# Reading a minibinder's interface with elongation factor 1-beta

The target is elongation factor 1-beta, a translation factor from Haloarcula marismortui. Its binding site spans several strands and loops, where hydrophobic side chains, including a loop phenylalanine, lie among glutamates.

Target sequence, possibly one domain of the protein: MGKVAAKIKVMPESPEVDLDDLQERLEGVLPEGTKINGFEREDVAFGLVALTPTVIVPDDTGGTEAVEEAFANVDDVESVSIESTGRL

Starting binder, 94 residues: SRRLYRSLLMYINRMAAAKGAGDEGGVERELQNARRLLVRRFPSLRDDVDAEIDEMRRSLQNEKLAEALDQDPELRRLIARTIIAQLAALAAAQ

Backbone model:
């Protein structure tokens, strides 16, 4: 059974968003069968920081769409986009 | 206000496009347009406006960030809102 690793870039709504809290909330909304394998942070500008979890999803479930939707519905999230994917 | 946001976003769109076209004079022109707009709205915060403009200039000199600004309209909208929110908070604090 194959797995896909996806880097999913999450932009917070403002520089005031607590990134440690946001990370916990993103972990809390993961669909069944998925997990986060680390976060990257990248300073963007004006105090904005991109938060990019690596998410592991099953290969046979239509990819990352359920995770993207779950992340997009979290408070304080401005945008969600796939940065990269790789088969494991 | 909504009108301030739209005007600032227009200038940010123009400076990102000018940067992508290698038009450094156009980048500076649009930075000064944004500066004038923000100083008019926040006349007591001239130094803070200048700091925001300087950060935008530095962002456009960063290759990765300039490309992101050119290719990502959601990022441009987020930056416009963030700049306005930061200046509005400073104005309220006196």
């Amino acid at each position: 059974m194959g797995k896909v690793a996806a880097k999913i870039k999450v932009m917070p709504e403002s520089p005031e968003v607590d990134l440690d809290d946001l990370q916990e909330r993103l972990e809390g909304v993961l669909p069944e069968g998925t997990k986060i394998n680390g976060f990257e942070r990248e300073d963007v500008a004006f105090g904005l920081v991109a938060l990019t979890p690596t998410v592991i999803v099953p290969d046979d479930t239509g990819g990352t769409e359920a995770v993207e939707e779950a992340f997009a519905n979290v408070d304080d999230v401005e945008s969600v986009s796939i940065e990269s994917t790789g088969r494991l | 206000s909504r009108r301030l946001y739209r005007s600032l976003l227009m200038y940010i769109n123009r400076m990102a496009a000018a940067k992508g076209a290698g038009d450094e004079g156009g980048v500076e022109r649009e930075l000064q347009n944004a500066r004038r707009l923000l100083v008019r709205r926040f006349p007591s915060l001239r130094d803070d406006v200048d700091a925001e403009i300087d950060e935008m200039r530095r962002s456009l000199q960063n290759e990765k960030l300039a490309e992101a600004l050119d290719q990502d309209p959601e990022l441009r909208r987020l930056i416009a809102r963030t700049i306005i929110a930061q200046l509005a908070a400073l104005a309220a604090a006196q």

All structures and binding effects here are computed predictions, not measurements.

Target residues are always labelled as such, and all others belong to the binder. At the start, helix 3 (E52, E55, M56) and helix 5 (I79, I83, Q86) surround target F46. Helix 5 also lays L78 and T82 against target L48 and its neighbours, while helix 4 meets target E42 and V44. Each mutant is built on and compared with the parent sequence, the best design so far.

## Helices 4 and 3

Is K64R worth making if the goal is tighter binding?

Prediction: Probably not, as binding looks unchanged. Lysine and arginine both supply the positive charge for a salt bridge from helix 4 to target E42. The parent sequence stays.

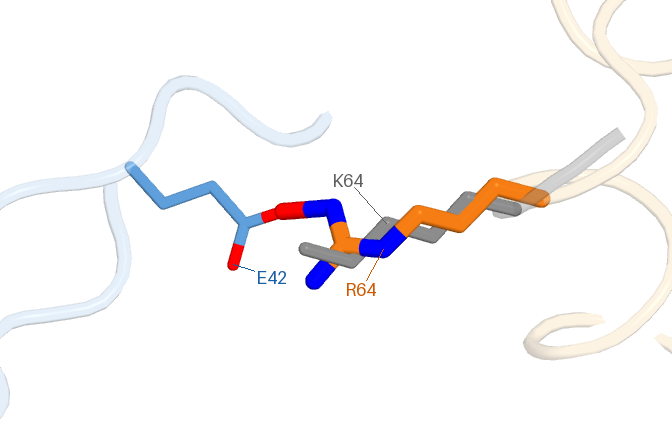
K64R beside target E42, with the old side chain gray, the new one orange and the target's residues blue. In every panel, a dashed line is a polar contact in that particular model; only those that persist from model to model count as bonds in the text.

How is binding affected by L65H?

Prediction: Very negatively, and the swap is dropped. L65 in helix 4 rests against target V44, whereas the mutant cannot be placed reliably on the target. Polar histidine probably suits this hydrophobic spot poorly.

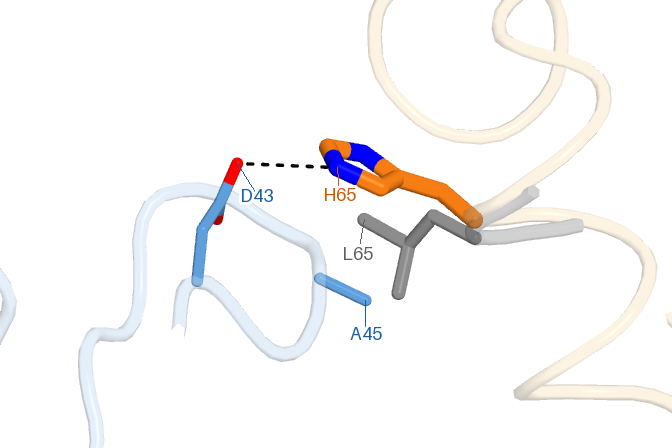
L65H with target D43 and A45, the old binder laid onto the new pose.

Does M56F push affinity up or down?

Prediction: Down, so methionine stays. Either side chain reaches target F46 from helix 3, and the mutant even adds contacts from E74 to target S79 and from L75 to target V44. The contacts do not explain the loss.

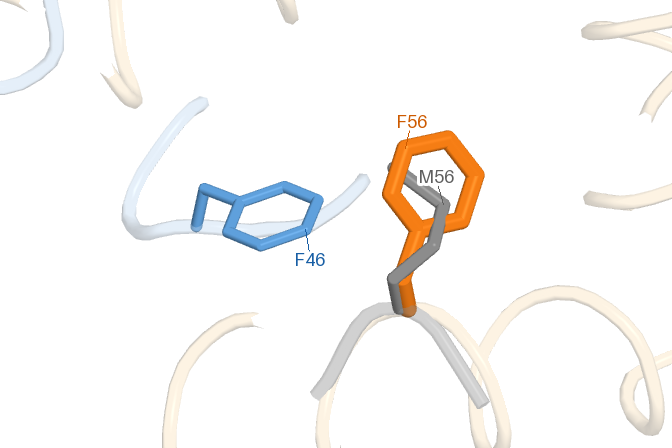
M56F beside target F46.

Do K64R and L65F together weaken the interaction?

Prediction: No, it tightens, and both swaps enter the parent sequence. F65 covers target A45 as well as V44. R64 lies against target E42, keeps that salt bridge and adds another to target E83. Since K64R alone is neutral, the larger hydrophobic ring probably makes the difference, perhaps with arginine's help.

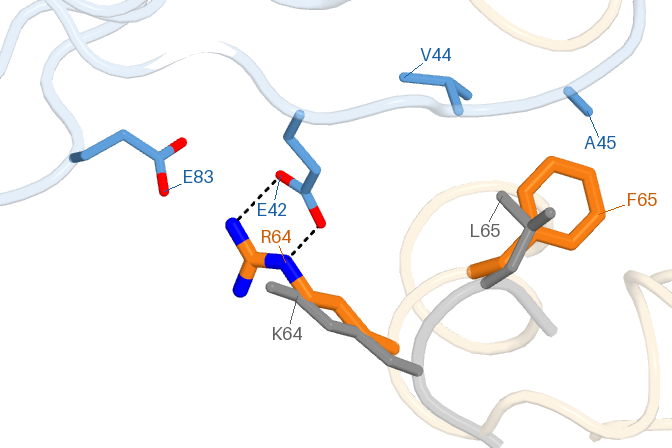
K64R and L65F with target E42, V44, A45 and E83.

## Along helix 5

Is pairing E74N with R81H any cause for concern?

Prediction: No, it seems to leave binding alone, and neither swap is kept. Position 74 only grazes target E78 and S79 either way. H81 gives up the salt bridge to target E78, and R64 no longer packs against target E42, suggesting that neither contact is essential.

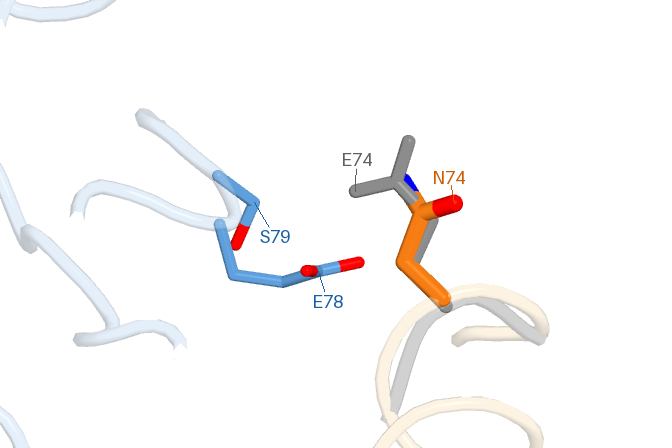
E74N near target E78 and S79.

Is the effect of E74T on affinity positive, negative or null?

Prediction: Positive, and T74 joins the parent sequence. Like glutamate, it only brushes target E78 and S79. Elsewhere, L78 picks up target M11 while R64 loses its bridge to target E83. Removing a negative charge near a target glutamate may help, but N74 does that too, without a gain when paired with H81, so threonine's shape may also matter.

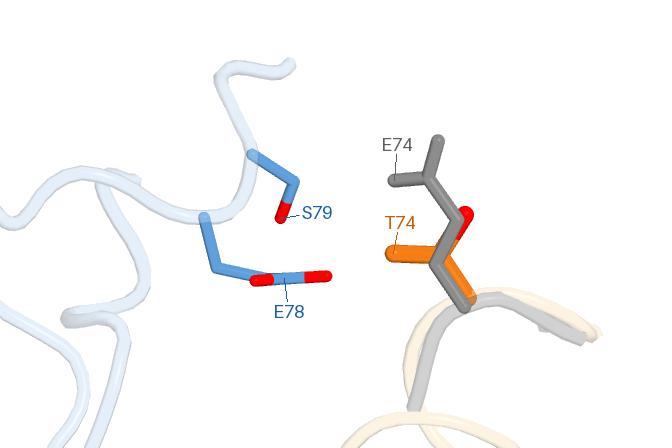
E74T near target E78 and S79.

Is a mutant with M56Y and L78I worth synthesizing?

Prediction: No, it probably binds far worse and is set aside. In the parent sequence, M56 touches target F46, and L78 nestles among target M11, E13, L48 and E78. The mutant has no dependable bound arrangement. Either the bulky tyrosine or isoleucine's branching near the backbone could spoil the fit.

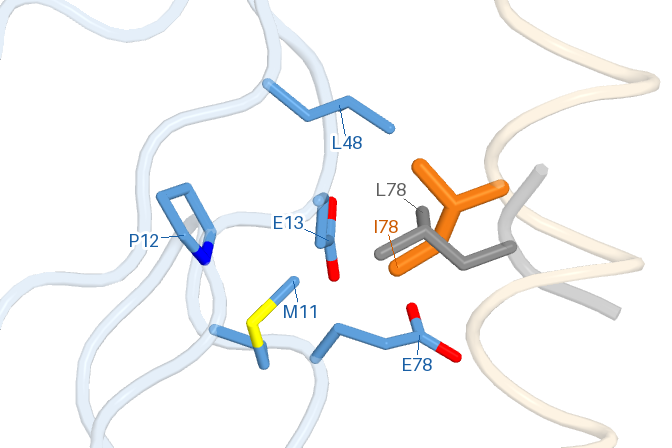
L78I with target M11, P12, E13, L48 and E78.

## In and around the pocket for target F46

What does S59G do to binding?

Prediction: It weakens it slightly, so serine stays. The faint contact from helix 3 to target A45 disappears. L78 loses target M11 and T82 loses target L48, although R81 gains a hydrogen bond to the backbone of target E13. Flexible glycine may loosen the helix.

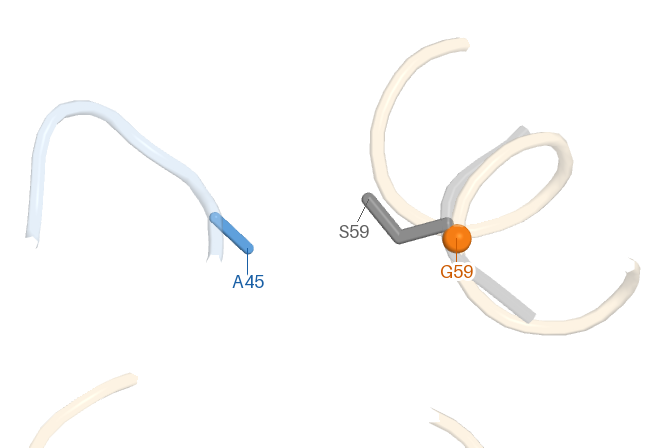
S59G near target A45.

Which way do M10R and M56F together move affinity?

Prediction: Neither way, it seems, and the parent sequence stands. Position 10 in helix 1 makes no lasting target contact before or after, and F56 meets target F46 as methionine does. E52 loses target F46, while R81 bonds to the backbone of target E13. Given its earlier result, phenylalanine's cost at 56 appears to depend on the surrounding sequence.

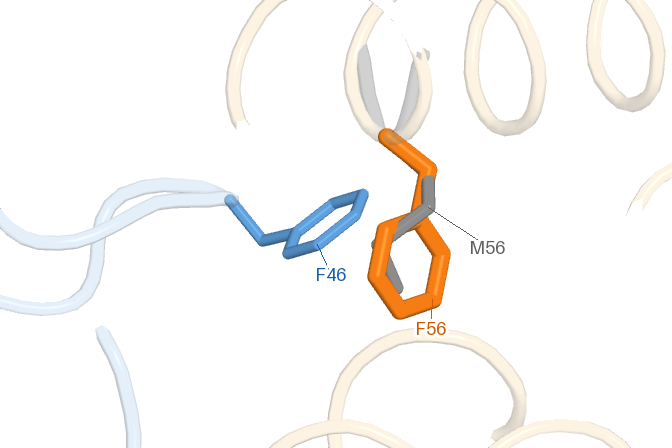
M56F beside target F46.

Does Q86R loosen the binder's hold?

Prediction: No, the interaction is essentially unaffected, and Q86 stays. Arginine preserves the hydrogen bond from helix 5 to the backbone of target F46 and adds packing against that residue. R81 also bonds to the backbone of target E13. Extra contacts need not improve predicted affinity.

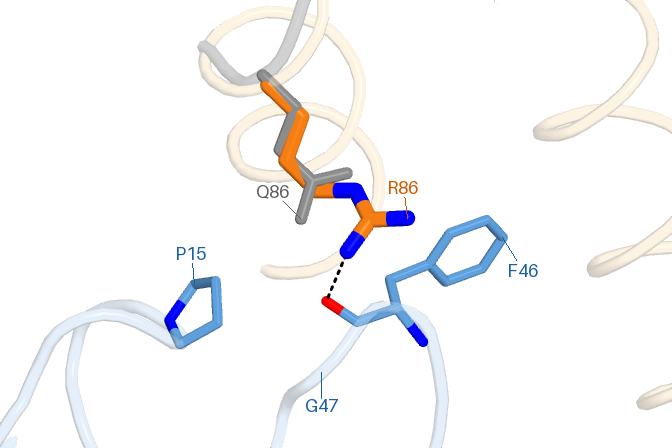
Q86R with target P15, F46 and G47.

Is M56E any cause for concern?

Prediction: Yes, binding is expected to worsen sharply, and the swap is dropped. Methionine lies against target F46, but with glutamate no convincing complex emerges. Burying a charge beside a hydrophobic ring is probably costly.

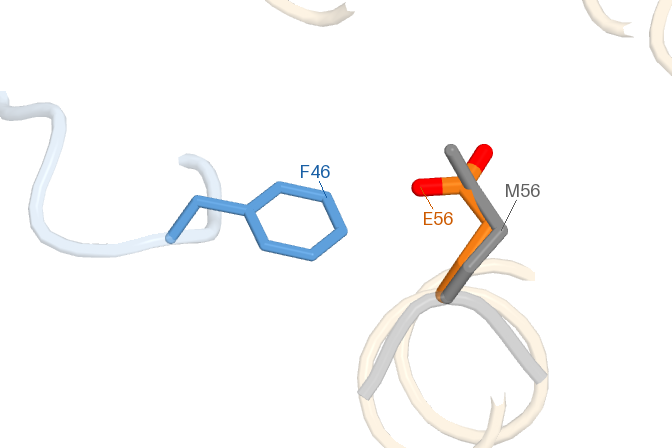
M56E beside target F46.

Is the combined effect of R64H and T82D positive, negative or null?

Prediction: Strongly negative, so neither is kept. R64 pairs with target E42 and T82 sits on target P15 and L48, whereas the mutant's placement is uncertain. Histidine is mostly uncharged, and aspartate brings charge to a nonpolar patch. Either could be responsible.

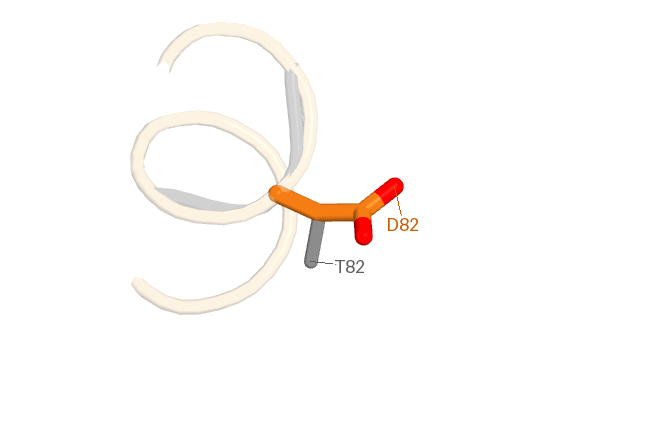
T82D, with the old binder laid onto the new pose and no target residue close enough to draw.

Would E52Y be worth making for tighter binding?

Prediction: Probably not, as binding looks the same, and it is not kept. Tyrosine touches target F46 from helix 3, as glutamate does. R81 gains the bond to the backbone of target E13, while L78 loses target M11 and T82 loses target L48.

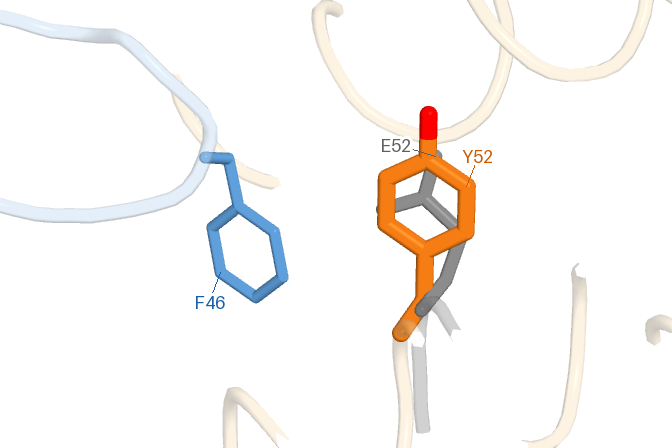
E52Y beside target F46.

How does binding respond to E55H with L75V?

Prediction: Very negatively, and both swaps are dropped. H55 still touches target F46 but lacks glutamate's hydrogen bond to its backbone. Q86 loses its bond there too, and T82 leaves target L48. In helix 5, L75 skims target V44, and V75 skims target M11 as well. A new salt bridge from D72 to target K9, and T74 packing against target M11 and E78, do not compensate. The lost backbone bonds are a plausible cause, though neither swap is tested alone.

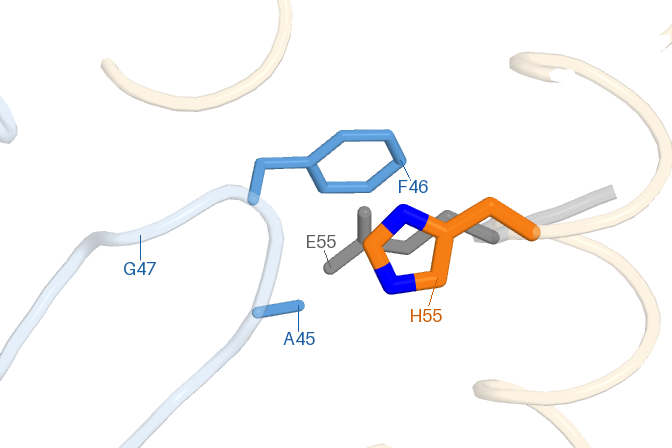
E55H with target A45, F46 and G47.

## The centre and rim of the interface

Do L69F and T82V together raise or lower affinity?

Prediction: Neither, apparently, so the parent sequence stays. Position 69 in helix 4 has no stable target contact in either form. Valine, similar in shape to threonine, keeps the packing against target P15 and L48, though L78 loses target M11. The hydroxyl at 82 seems dispensable.

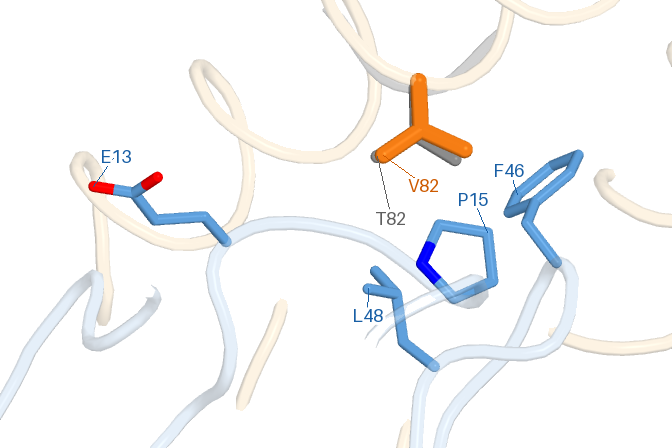
T82V with target E13, P15, F46 and L48.

Does N62D weaken the interaction?

Prediction: No, it is essentially unaffected, and N62 stays. Neither residue engages the target steadily from this loop, which may explain the tolerance. Elsewhere, R81 bonds to the backbone of target E13 and T82 loses target L48.

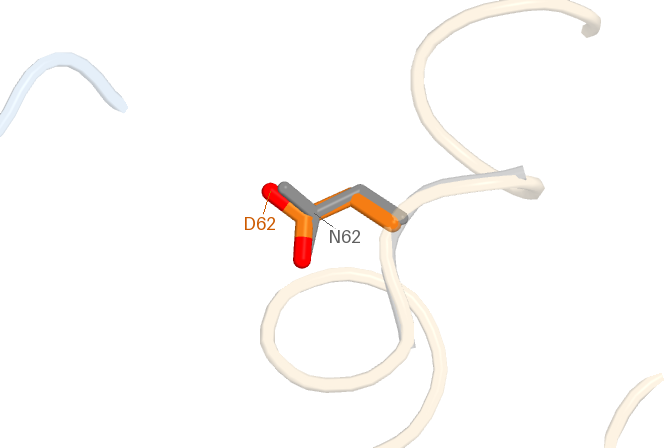
N62D, with no target residue close enough to draw.

Should a designer worry about combining E55W and R64K?

Prediction: Yes, binding is expected to fall steeply, and both are set aside. The mutant has no trustworthy placement, leaving the contacts with target F46 and E42 in doubt. Lysine serves at 64 in the starting design, so suspicion falls more on tryptophan, which is bulky and cannot accept hydrogen bonds as E55 can. This pair cannot confirm that.

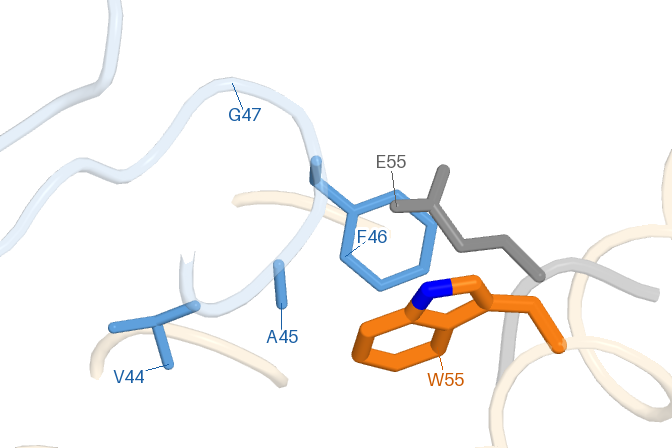
E55W with target V44, A45, F46 and G47.

Is the effect of F65Y with T82R positive, negative or null?

Prediction: Strongly negative, and the parent sequence stands. F65 covers target V44 and A45, and T82 covers target P15 and L48, but the mutant settles into no reliable complex. Both swaps add polarity and size at nonpolar patches, so either may contribute.

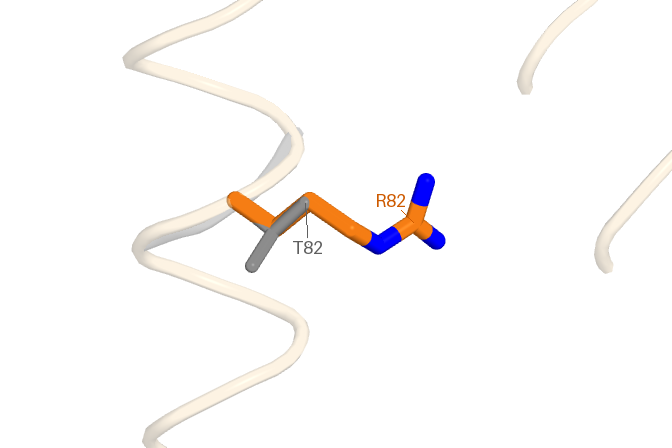
T82R, with the old binder laid onto the new pose and no target residue near enough to show.

Is E52A worth synthesizing for tighter binding?

Prediction: Likely yes, for a slight gain, and it is kept. Alanine only grazes target F46, where glutamate packs against it. R64 recovers its bridge to target E83, and R81 bonds to the backbone of target E13. Tyrosine also removes the charge at 52 without benefit, so alanine's small size or preference for helices may be what helps.

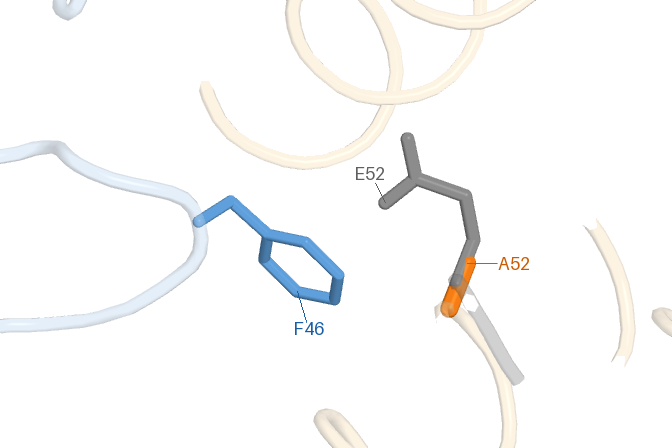
E52A beside target F46.

## The whole interface

The best design carries E52A, K64R, L65F and E74T. It is predicted to bind far better than the start, with a confidently modelled interface.

Final sequence: SRRLYRSLLMYINRMAAAKGAGDEGGVERELQNARRLLVRRFPSLRDDVDAAIDEMRRSLQNERFAEALDQDPTLRRLIARTIIAQLAALAAAQ

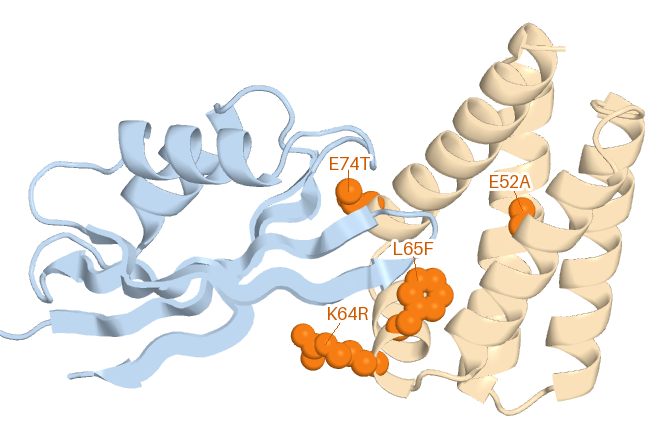
The final complex, with the target pale blue, the binder pale orange and side chains that differ from the start as orange spheres.

The predictions favor a hydrophobic pocket of M56, I79 and I83 around target F46, with E55 and Q86 hydrogen bonding to that residue's backbone. Arginine also serves at 86, but no replacement tried improves on methionine at 56.

On helix 4, they favor phenylalanine at 65 over target V44 and A45, next to an arginine at 64 that can reach target E42 and E83. On helix 5, they favor keeping leucine at 78 and a compact, uncharged threonine or valine at 82. At the rim, small neutral A52 and T74 fare better than glutamates.

They disfavor glutamate at 56, histidine at 65 and, mildly, glycine at 59. With less certainty, because the evidence comes from paired swaps, they also argue against charge at 82, tyrosine at 56 or 65, isoleucine at 78 and a ring in place of E55.